Client: My target is an HTH cro/C1-type domain-containing protein, or possibly one domain of it: MANFNRLKVVLAEQQKTGKWLAEQIGKSNCTVSKWCSNSVQPDLKTLNDIANALNIDVKDLIVSSTNH

The starting nanobody, numbered sequentially along its chain, is: QVQLQESGGGLVQAGGSLRLSCAASGSSDIMYYTGWYRQAPGKQRELLASILIEGIANYADSVKDRFTISRDNAKNTVYLQINSLKPEDTAVYYCNSLLLSSSGRYNDYWGQGTQVTVSS

In silico complex, binder last:
Amino acid sequence: MANFNRLKVVLAEQQKTGKWLAEQIGKSNCTVSKWCSNSVQPDLKTLNDIANALNIDVKDLIVSSTNH
Amino acid sequence: QVQLQESGGGLVQAGGSLRLSCAASGSSDIMYYTGWYRQAPGKQRELLASILIEGIANYADSVKDRFTISRDNAKNTVYLQINSLKPEDTAVYYCNSLLLSSSGRYNDYWGQGTQVTVSS
């Protein structure tokens, strides 16, 4: 995988479970667990759906390097 | 070094419109996520709108009726159309983007900002 997501961290910050998220977006608990462990990455459309369910900016789910 | 360049700001009368532009200079890396923010003196920077490379856009409730974000893939440029401007829209407008490098990493850049001033 070329990139990582911050889903596990964001869920913890919002005090939400992976199970809750799976129910919100119509995915299996297994799928969400794989996203949280970064073993599988959601596509960009799915990241946007997750961000909307969490009421956050999709950028907050993407690991990036800050540049000066 | 890659830099984001905002343009299109200026002085405008209330009710007027401006189109802000954000382009990456020094690179052909893809603007995978782009967000427009603003910051008025004494206030926190606020997200106004964002757009993903696939064209999916999101808007803050405060501006969704008046602002439109769009992208031109051929020019690697993101625009923010700001209509029906009010004096309270006066702020420095910043572009933020995640650029996808050839190495497959997302790099987070901020522009230096463009001033928008709305007179009554």
């Amino acid at each position: 995988m070329a990139n990582f997501n911050r889903l596990k961290v964001v869920l913890a910050e919002q005090q939400k479970t992976g199970k809750w998220l799976a129910e919100q977006i119509g995915k299996s608990n297994c799928t969400v667990s794989k996203w949280c462990s970064n073993s599988v990455q959601p596509d960009l459309k799915t990241l946007n759906d997750i961000a909307n369910a969490l009421n956050i900016d999709v950028k907050d789910l993407i690991v990036s390097s800050t540049n000066h | 070094q890659v830099q984001l360049q905002e343009s299109g700001g200026g002085l405008v009368q209330a009710g007027g419109s401006l189109r802000l532009s954000c382009a990456a200079s020094g690179s052909s890396d893809i603007m995978y996520y782009t967000g427009w923010y603003r910051q008025a003196p004494g206030k926190q920077r606020e997200l106004l709108a964002s757009i993903l490379i696939e064209g999916i856009a999101n808007y803050a409730d405060s501006v969704k009726d008046r602002f439109t974000i769009s992208r031109d893939n051929a020019k690697n440029t993101v625009y923010l159309q700001i209509n029906s401007l009010k004096p309270e829209d006066t702020a420095v407008y910043y572009c933020n983007s995640l650029l996808l490098s050839s190495s497959g990493r997302y790099n987070d850049y901020w522009g230096q900002g463009t001033q928008v001033t709305v007179s009554s």

How does it sit?

Consultant: Every structure and binding effect here is a computed estimate, untested by experiment. The binder's CDR1 and CDR2 lie against target L44, K45, N48 and V58, and its Y33 and Y37 hydrogen-bond to target D57. CDR3 covers target K59 and I62, then follows the target's tail from S64 to N67. We compare each design with the reference, the best so far, beginning with this one.

Client: Take I to G at position 56 and N to H at position 107. I56 packs on target K45, and N107 hydrogen-bonds to target N67. Would you expect these edits to loosen the binder's hold?

Consultant: Yes, the predicted hold loosens. H107 keeps the bond to target N67, but G56 makes no steady contact. Losing the hydrocarbon that rested against the lysine is the likelier cost.

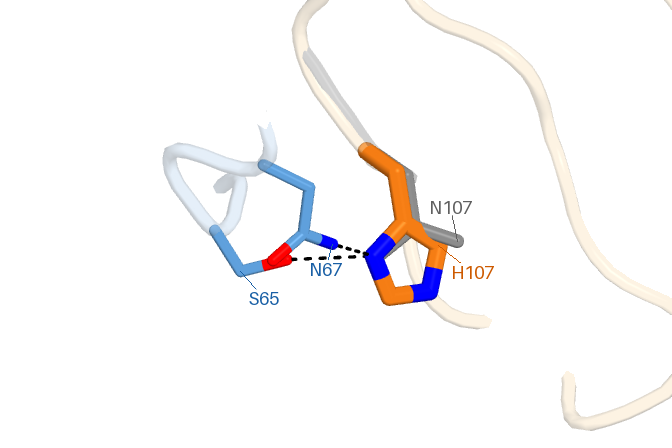
N to H at position 107 near target S65 and N67, with the old side chain gray, the new one orange and target residues blue. Here and below, any dashes link polar atoms that lie close in one sampled model; the text goes by what most predictions agree on, which may be fewer bonds.

Client: Would Y to F at position 32 with D to Y at position 108 be considered affinity-maturing? Y32 touches target L44, while D108 forms a salt bridge with target K59 and backbone bonds with the tail.

Consultant: No, predicted affinity erodes sharply, and no reliable pose emerges. Tyrosine cannot supply the negative charge that paired with the lysine, though the hydroxyl lost at 32 may also matter.

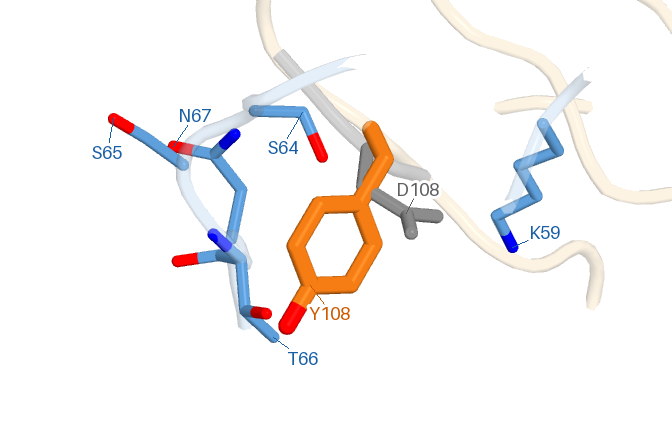
D to Y at position 108, overlaid on the reference pose near target K59 and S65.

Client: Tell me if R to T at position 105 with Y to Q at position 106 compromises binding. R105 grazes target N3, and Y106 packs against target N3, I62 and S64.

Consultant: Yes, predicted binding is compromised. T105 only brushes target S65. Q106 hydrogen-bonds to target N3 but leaves I62 and S64, and binder Y109 loses target N67. The new polar bond probably fails to repay the lost packing.

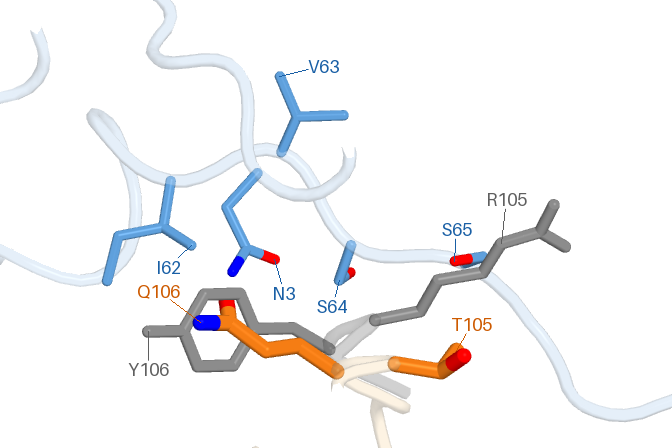
R to T at position 105 and Y to Q at position 106, near target N3, I62 and S65.

Client: Is binding preserved with L to F at position 52 and N to W at position 96? L52 rests on target L44, N48 and V58, and N96 hydrogen-bonds to target K59.

Consultant: No, it is predicted to fall steeply, with no dependable pose. Both replacements are bulkier and may crowd the interface, and tryptophan lacks the amide oxygen that can accept a bond from lysine.

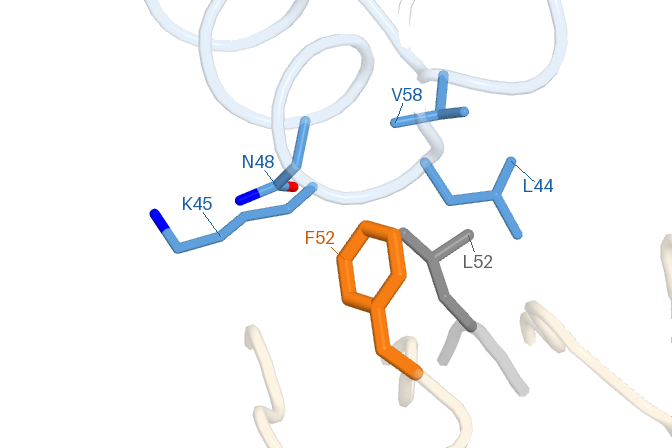
L to F at position 52, near target L44, N48 and V58.

Client: N58 hydrogen-bonds to target N48, and L98 packs on target K59 and I62. Would you expect N to G at position 58 with L to V at position 98 to loosen the hold?

Consultant: Yes, it loosens in the model. V98 keeps both partners and adds target V63, but G58 loses its bond. Binder L52 also leaves target N48, and Y106 loses target S64 and S65, suggesting that the disturbance spreads.

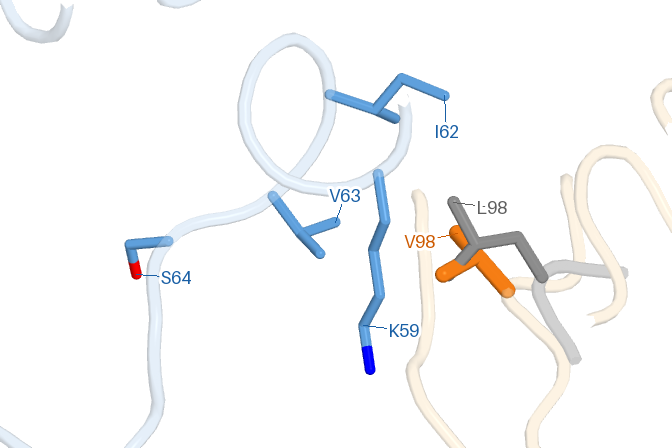
L to V at position 98, near target K59, I62 and V63.

Client: Would L to F at position 98 with Y to H at position 106 mature affinity? Both original residues lean on target I62.

Consultant: No, computed affinity drops heavily, and the pose is uncertain. A rigid ring at 98 and a more polar one at 106 may fit poorly around that isoleucine.

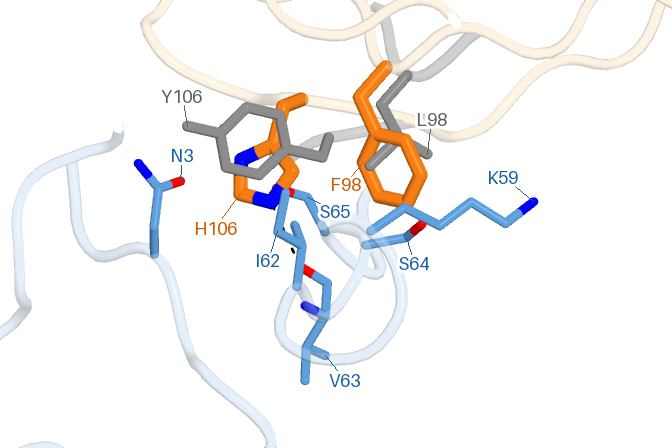
L to F at position 98 and Y to H at position 106, near target K59, I62 and S64.

Client: Tell me if Y to R at position 33 with L to N at position 98 compromises binding. Y33 bonds to target D57 and lies across V58 and K59, while L98 covers target K59 and I62.

Consultant: Yes, severely, by prediction, and the model settles on no pose. Arginine might suit the aspartate, but it brings positive charge near the lysine. Asparagine also makes a poor cover for isoleucine.

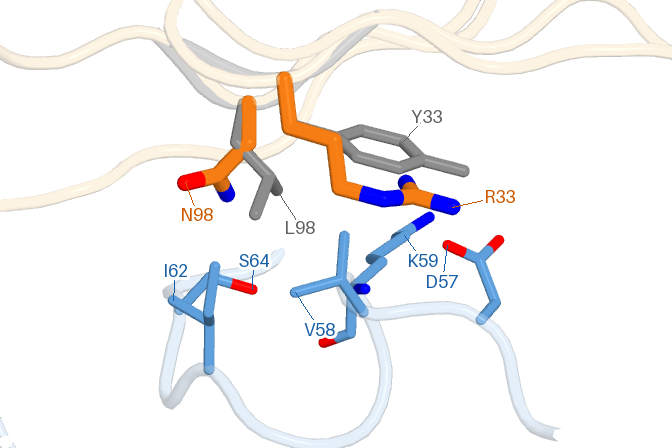
Y to R at position 33 and L to N at position 98, overlaid on the reference pose near target D57, K59 and I62.

Client: Is binding preserved with I to L at position 56 and D to R at position 108? The originals meet target K45 and K59, respectively.

Consultant: No, the predicted loss is large, with no trustworthy pose. Reversing the charge opposite target K59 is the natural suspect, although the milder edit at 56 cannot be cleared.

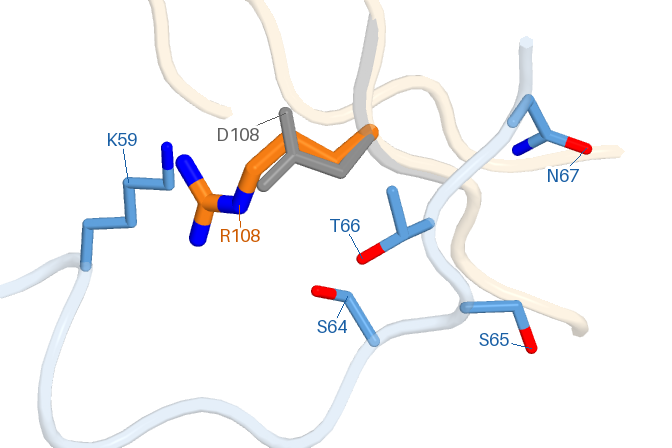
D to R at position 108, overlaid on the reference pose near target K59 and S65.

Client: Would N to L at position 58 with L to W at position 98 loosen the hold? These give up the asparagine bonded to target N48 and the leucine on target K59 and I62.

Consultant: Yes, the modelled hold loosens, and the binder sits differently. L58 now touches target Q15 and K16, and W98 touches target N3, R6 and V9. The original site perhaps cannot accommodate this pair.

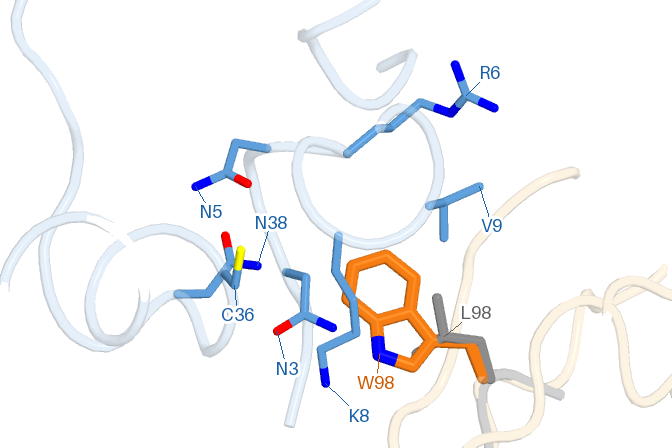
L to W at position 98, with the old binder overlaid on the new pose near target N3, R6 and V9.

Client: Would L to A at position 52 with D to E at position 108 count as affinity-maturing? L52 covers target L44, N48 and V58, and D108 pairs with target K59.

Consultant: No, predicted affinity erodes greatly, without a credible pose. Glutamate retains the charge, so suspicion falls more on alanine, which is probably too short to cover that largely hydrophobic patch.

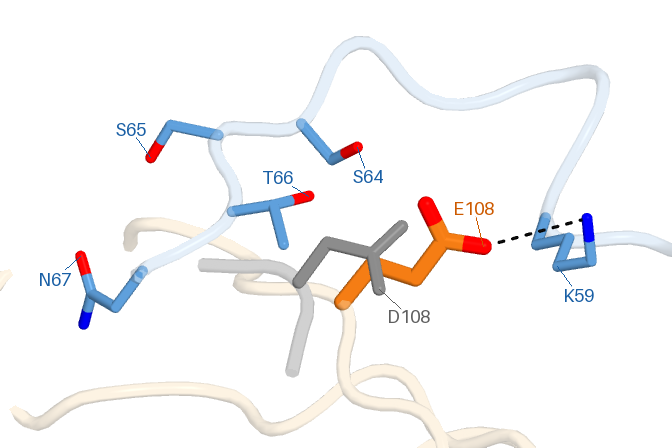
D to E at position 108, near target K59 and S65.

Client: Tell me if Y to T at position 106 with Y to G at position 109 compromises binding. Y106 packs on target N3, I62 and S64, and Y109 on target N67.

Consultant: No, predicted binding is about the same, and the reference stays. Both rings' packing disappears, though T106 keeps the backbone bond to target S65. Binder N107 loses target N67, while binder Y32 gains target F4 and D108 bonds to target T66. Those gains may offset the losses.

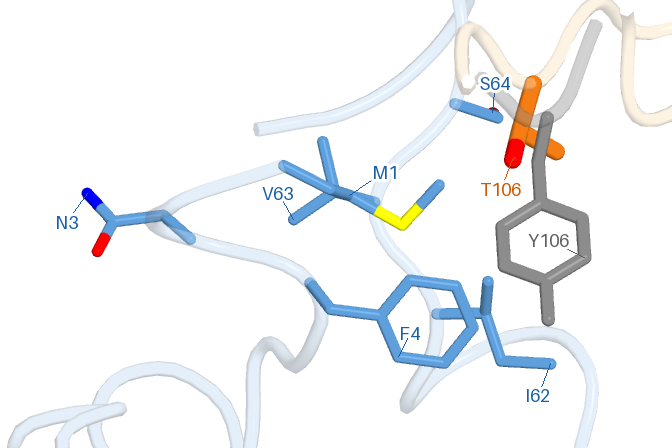
Y to T at position 106, near target N3, F4 and I62.

Client: Is binding preserved when those same tyrosines, on target I62 and N67, become Y to G at position 106 and Y to W at position 109?

Consultant: No, it is reduced in the prediction. G106 retains only the backbone bond to target S65, W109 moves to target H68, and binder L98 loses target K59. Unlike threonine, glycine may leave the loop too flexible.

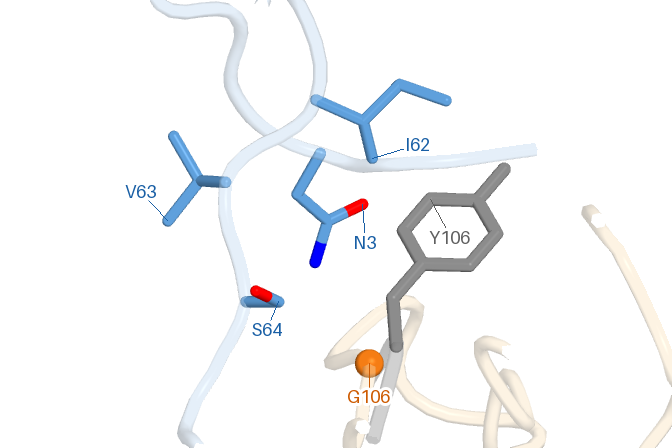
Y to G at position 106, near target N3, I62 and S64.

Client: Would you expect Y to M at position 106 with N to T at position 107 to loosen the hold? Y106 lies on target N3, I62 and S64, and N107 bonds to target N67.

Consultant: No, the predicted hold tightens, and this design becomes the reference. M106 keeps target I62 and S64, trades N3 for F4, and gains another bond to S65. T107 rests on target T66, while binder D108 loses its backbone bond to target S65. Flexible, nonpolar methionine plausibly suits the phenylalanine and isoleucine, though threonine may share the credit.

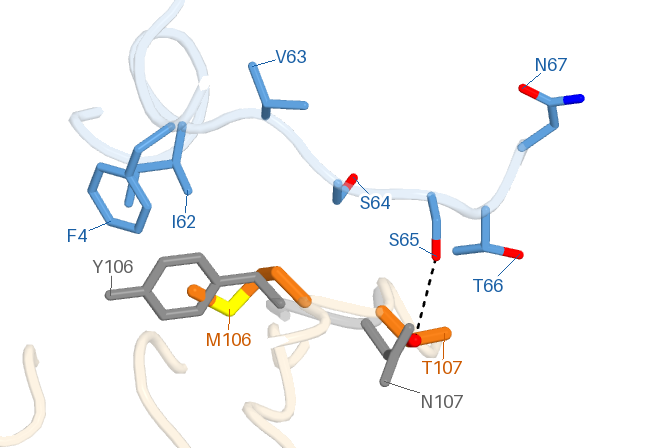
Y to M at position 106 and N to T at position 107, near target F4, I62 and T66.

Client: From there, would Y to F at position 33 with M to I at position 106 mature affinity? Y33 bonds to target D57, and M106 packs on target F4, I62 and S64.

Consultant: No, computed affinity falls sharply, and no convincing pose appears. Phenylalanine lacks the hydroxyl for bonding to aspartate, and branched isoleucine may not reach where methionine does.

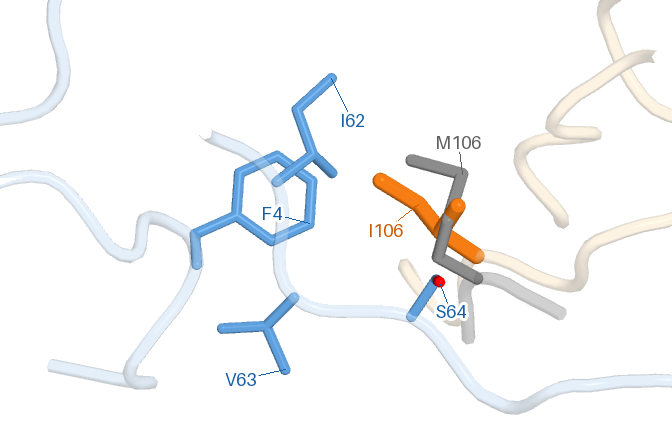
M to I at position 106, near target F4, I62 and S64.

Client: Tell me if N to H at position 58 with L to V at position 98 compromises binding. N58 bonds to target N48, and L98 covers target K59 and I62.

Consultant: Yes, predicted binding suffers badly. H58 merely skims target N52, and V98 keeps target K59 but loses I62. Valine reached that isoleucine in an earlier design, so its shortness alone is an incomplete explanation. Both designs lose the bond to target N48.

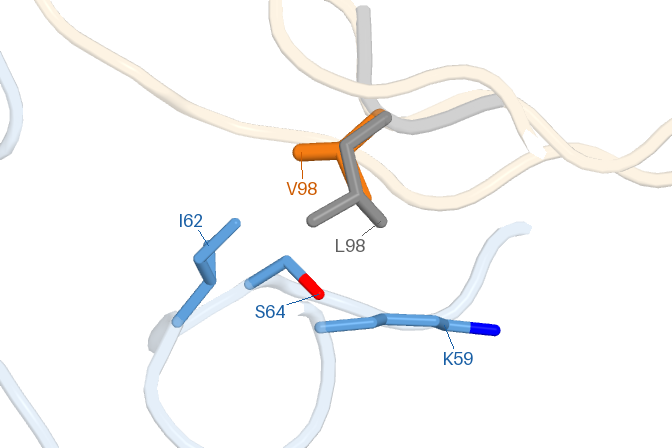
L to V at position 98, near target K59, I62 and S64.

Client: Is binding preserved with Y to D at position 33 and G to Q at position 104? Y33 engages target D57, V58 and K59, while G104 now has no steady partner.

Consultant: No, it is expected to be much reduced, and the pose is unresolved. Aspartate removes the ring and probably repels target D57. Replacing glycine could also strain the loop.

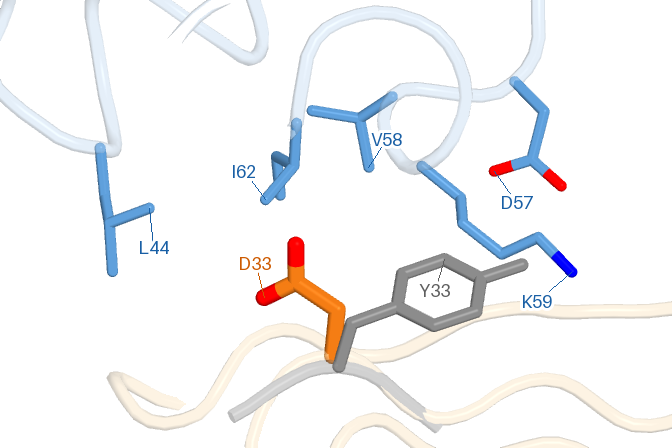
Y to D at position 33, overlaid on the reference pose near target D57, V58 and K59.

Client: Would L to K at position 52 with I to V at position 56 loosen the hold? L52 sits on target L44, N48 and V58, and I56 on target K45 and N48.

Consultant: Yes, the model loosens it greatly and offers no reliable pose. Lysine would put a charge on a greasy patch near target K45, and valine offers less packing surface.

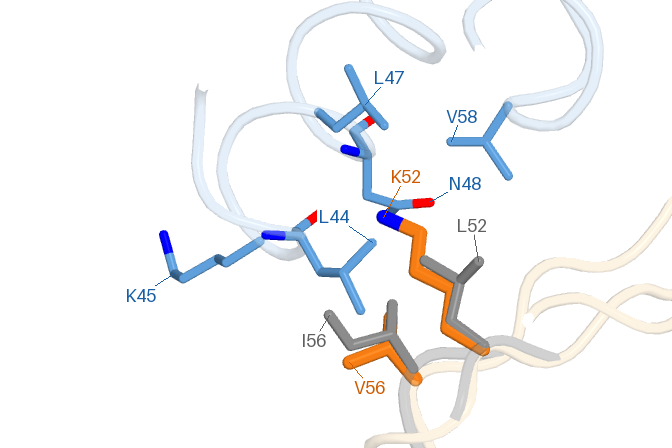
L to K at position 52 and I to V at position 56, overlaid on the reference pose near target L44, K45 and V58.

Client: Would L to Q at position 100 with D to E at position 108 be considered affinity-maturing? L100 grazes target M1, while D108 pairs with target K59 and has a backbone bond to target H68.

Consultant: Yes, predicted affinity matures, making this the reference. Q100 has no steady contact. E108 keeps the salt bridge and regains the backbone bond to target S65, and binder Y37 adds a bond to target K59. Glutamate's extra reach may let it satisfy lysine and tail together, though neither edit is isolated. Its earlier poor showing therefore points more toward the accompanying alanine at 52.

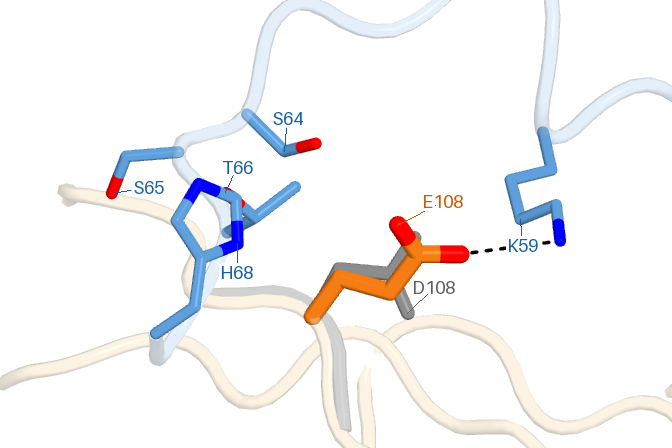
D to E at position 108, near target K59, S65 and H68.

Client: Which design comes out best overall?

Consultant: That one, which is predicted to bind far better than the start, with a confidently modelled interface. It carries Q100, M106, T107 and E108: QVQLQESGGGLVQAGGSLRLSCAASGSSDIMYYTGWYRQAPGKQRELLASILIEGIANYADSVKDRFTISRDNAKNTVYLQINSLKPEDTAVYYCNSLLQSSSGRMTEYWGQGTQVTVSS

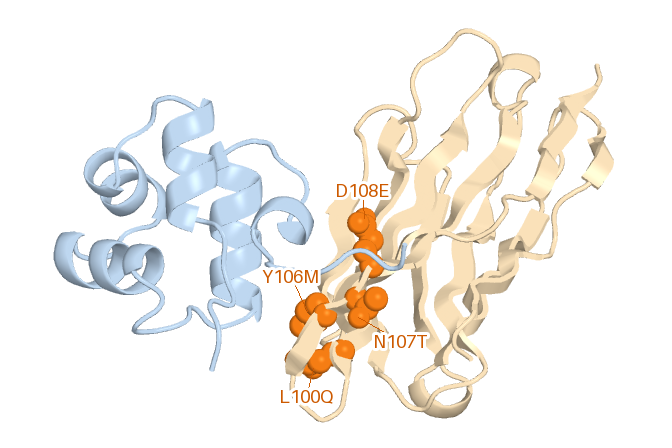
The final complex, with the target pale blue, the binder pale orange and side chains that differ from the start as orange spheres.

Client: So what does this target want from a binder?

Consultant: The predictions favor surrounding target K59 with an acid at binder position 108, hydrogen-bonding partners at 37 and 96, and leucine at 98, which also covers target I62. They favor tyrosine at 33 for target D57, leucine at 52 for target V58, isoleucine at 56 for target K45, and asparagine at 58 for target N48. At 106, methionine suits target F4 and I62 while its backbone pairs with target S65. Positions 100, 107 and 109 look more tolerant.

Since the edits come in pairs, each preference is an inference. Still, the predictions argue against removing or reversing the charge at 108, replacing Y33 or N58, resizing or charging L52, and putting bulky rings at 96 or 98.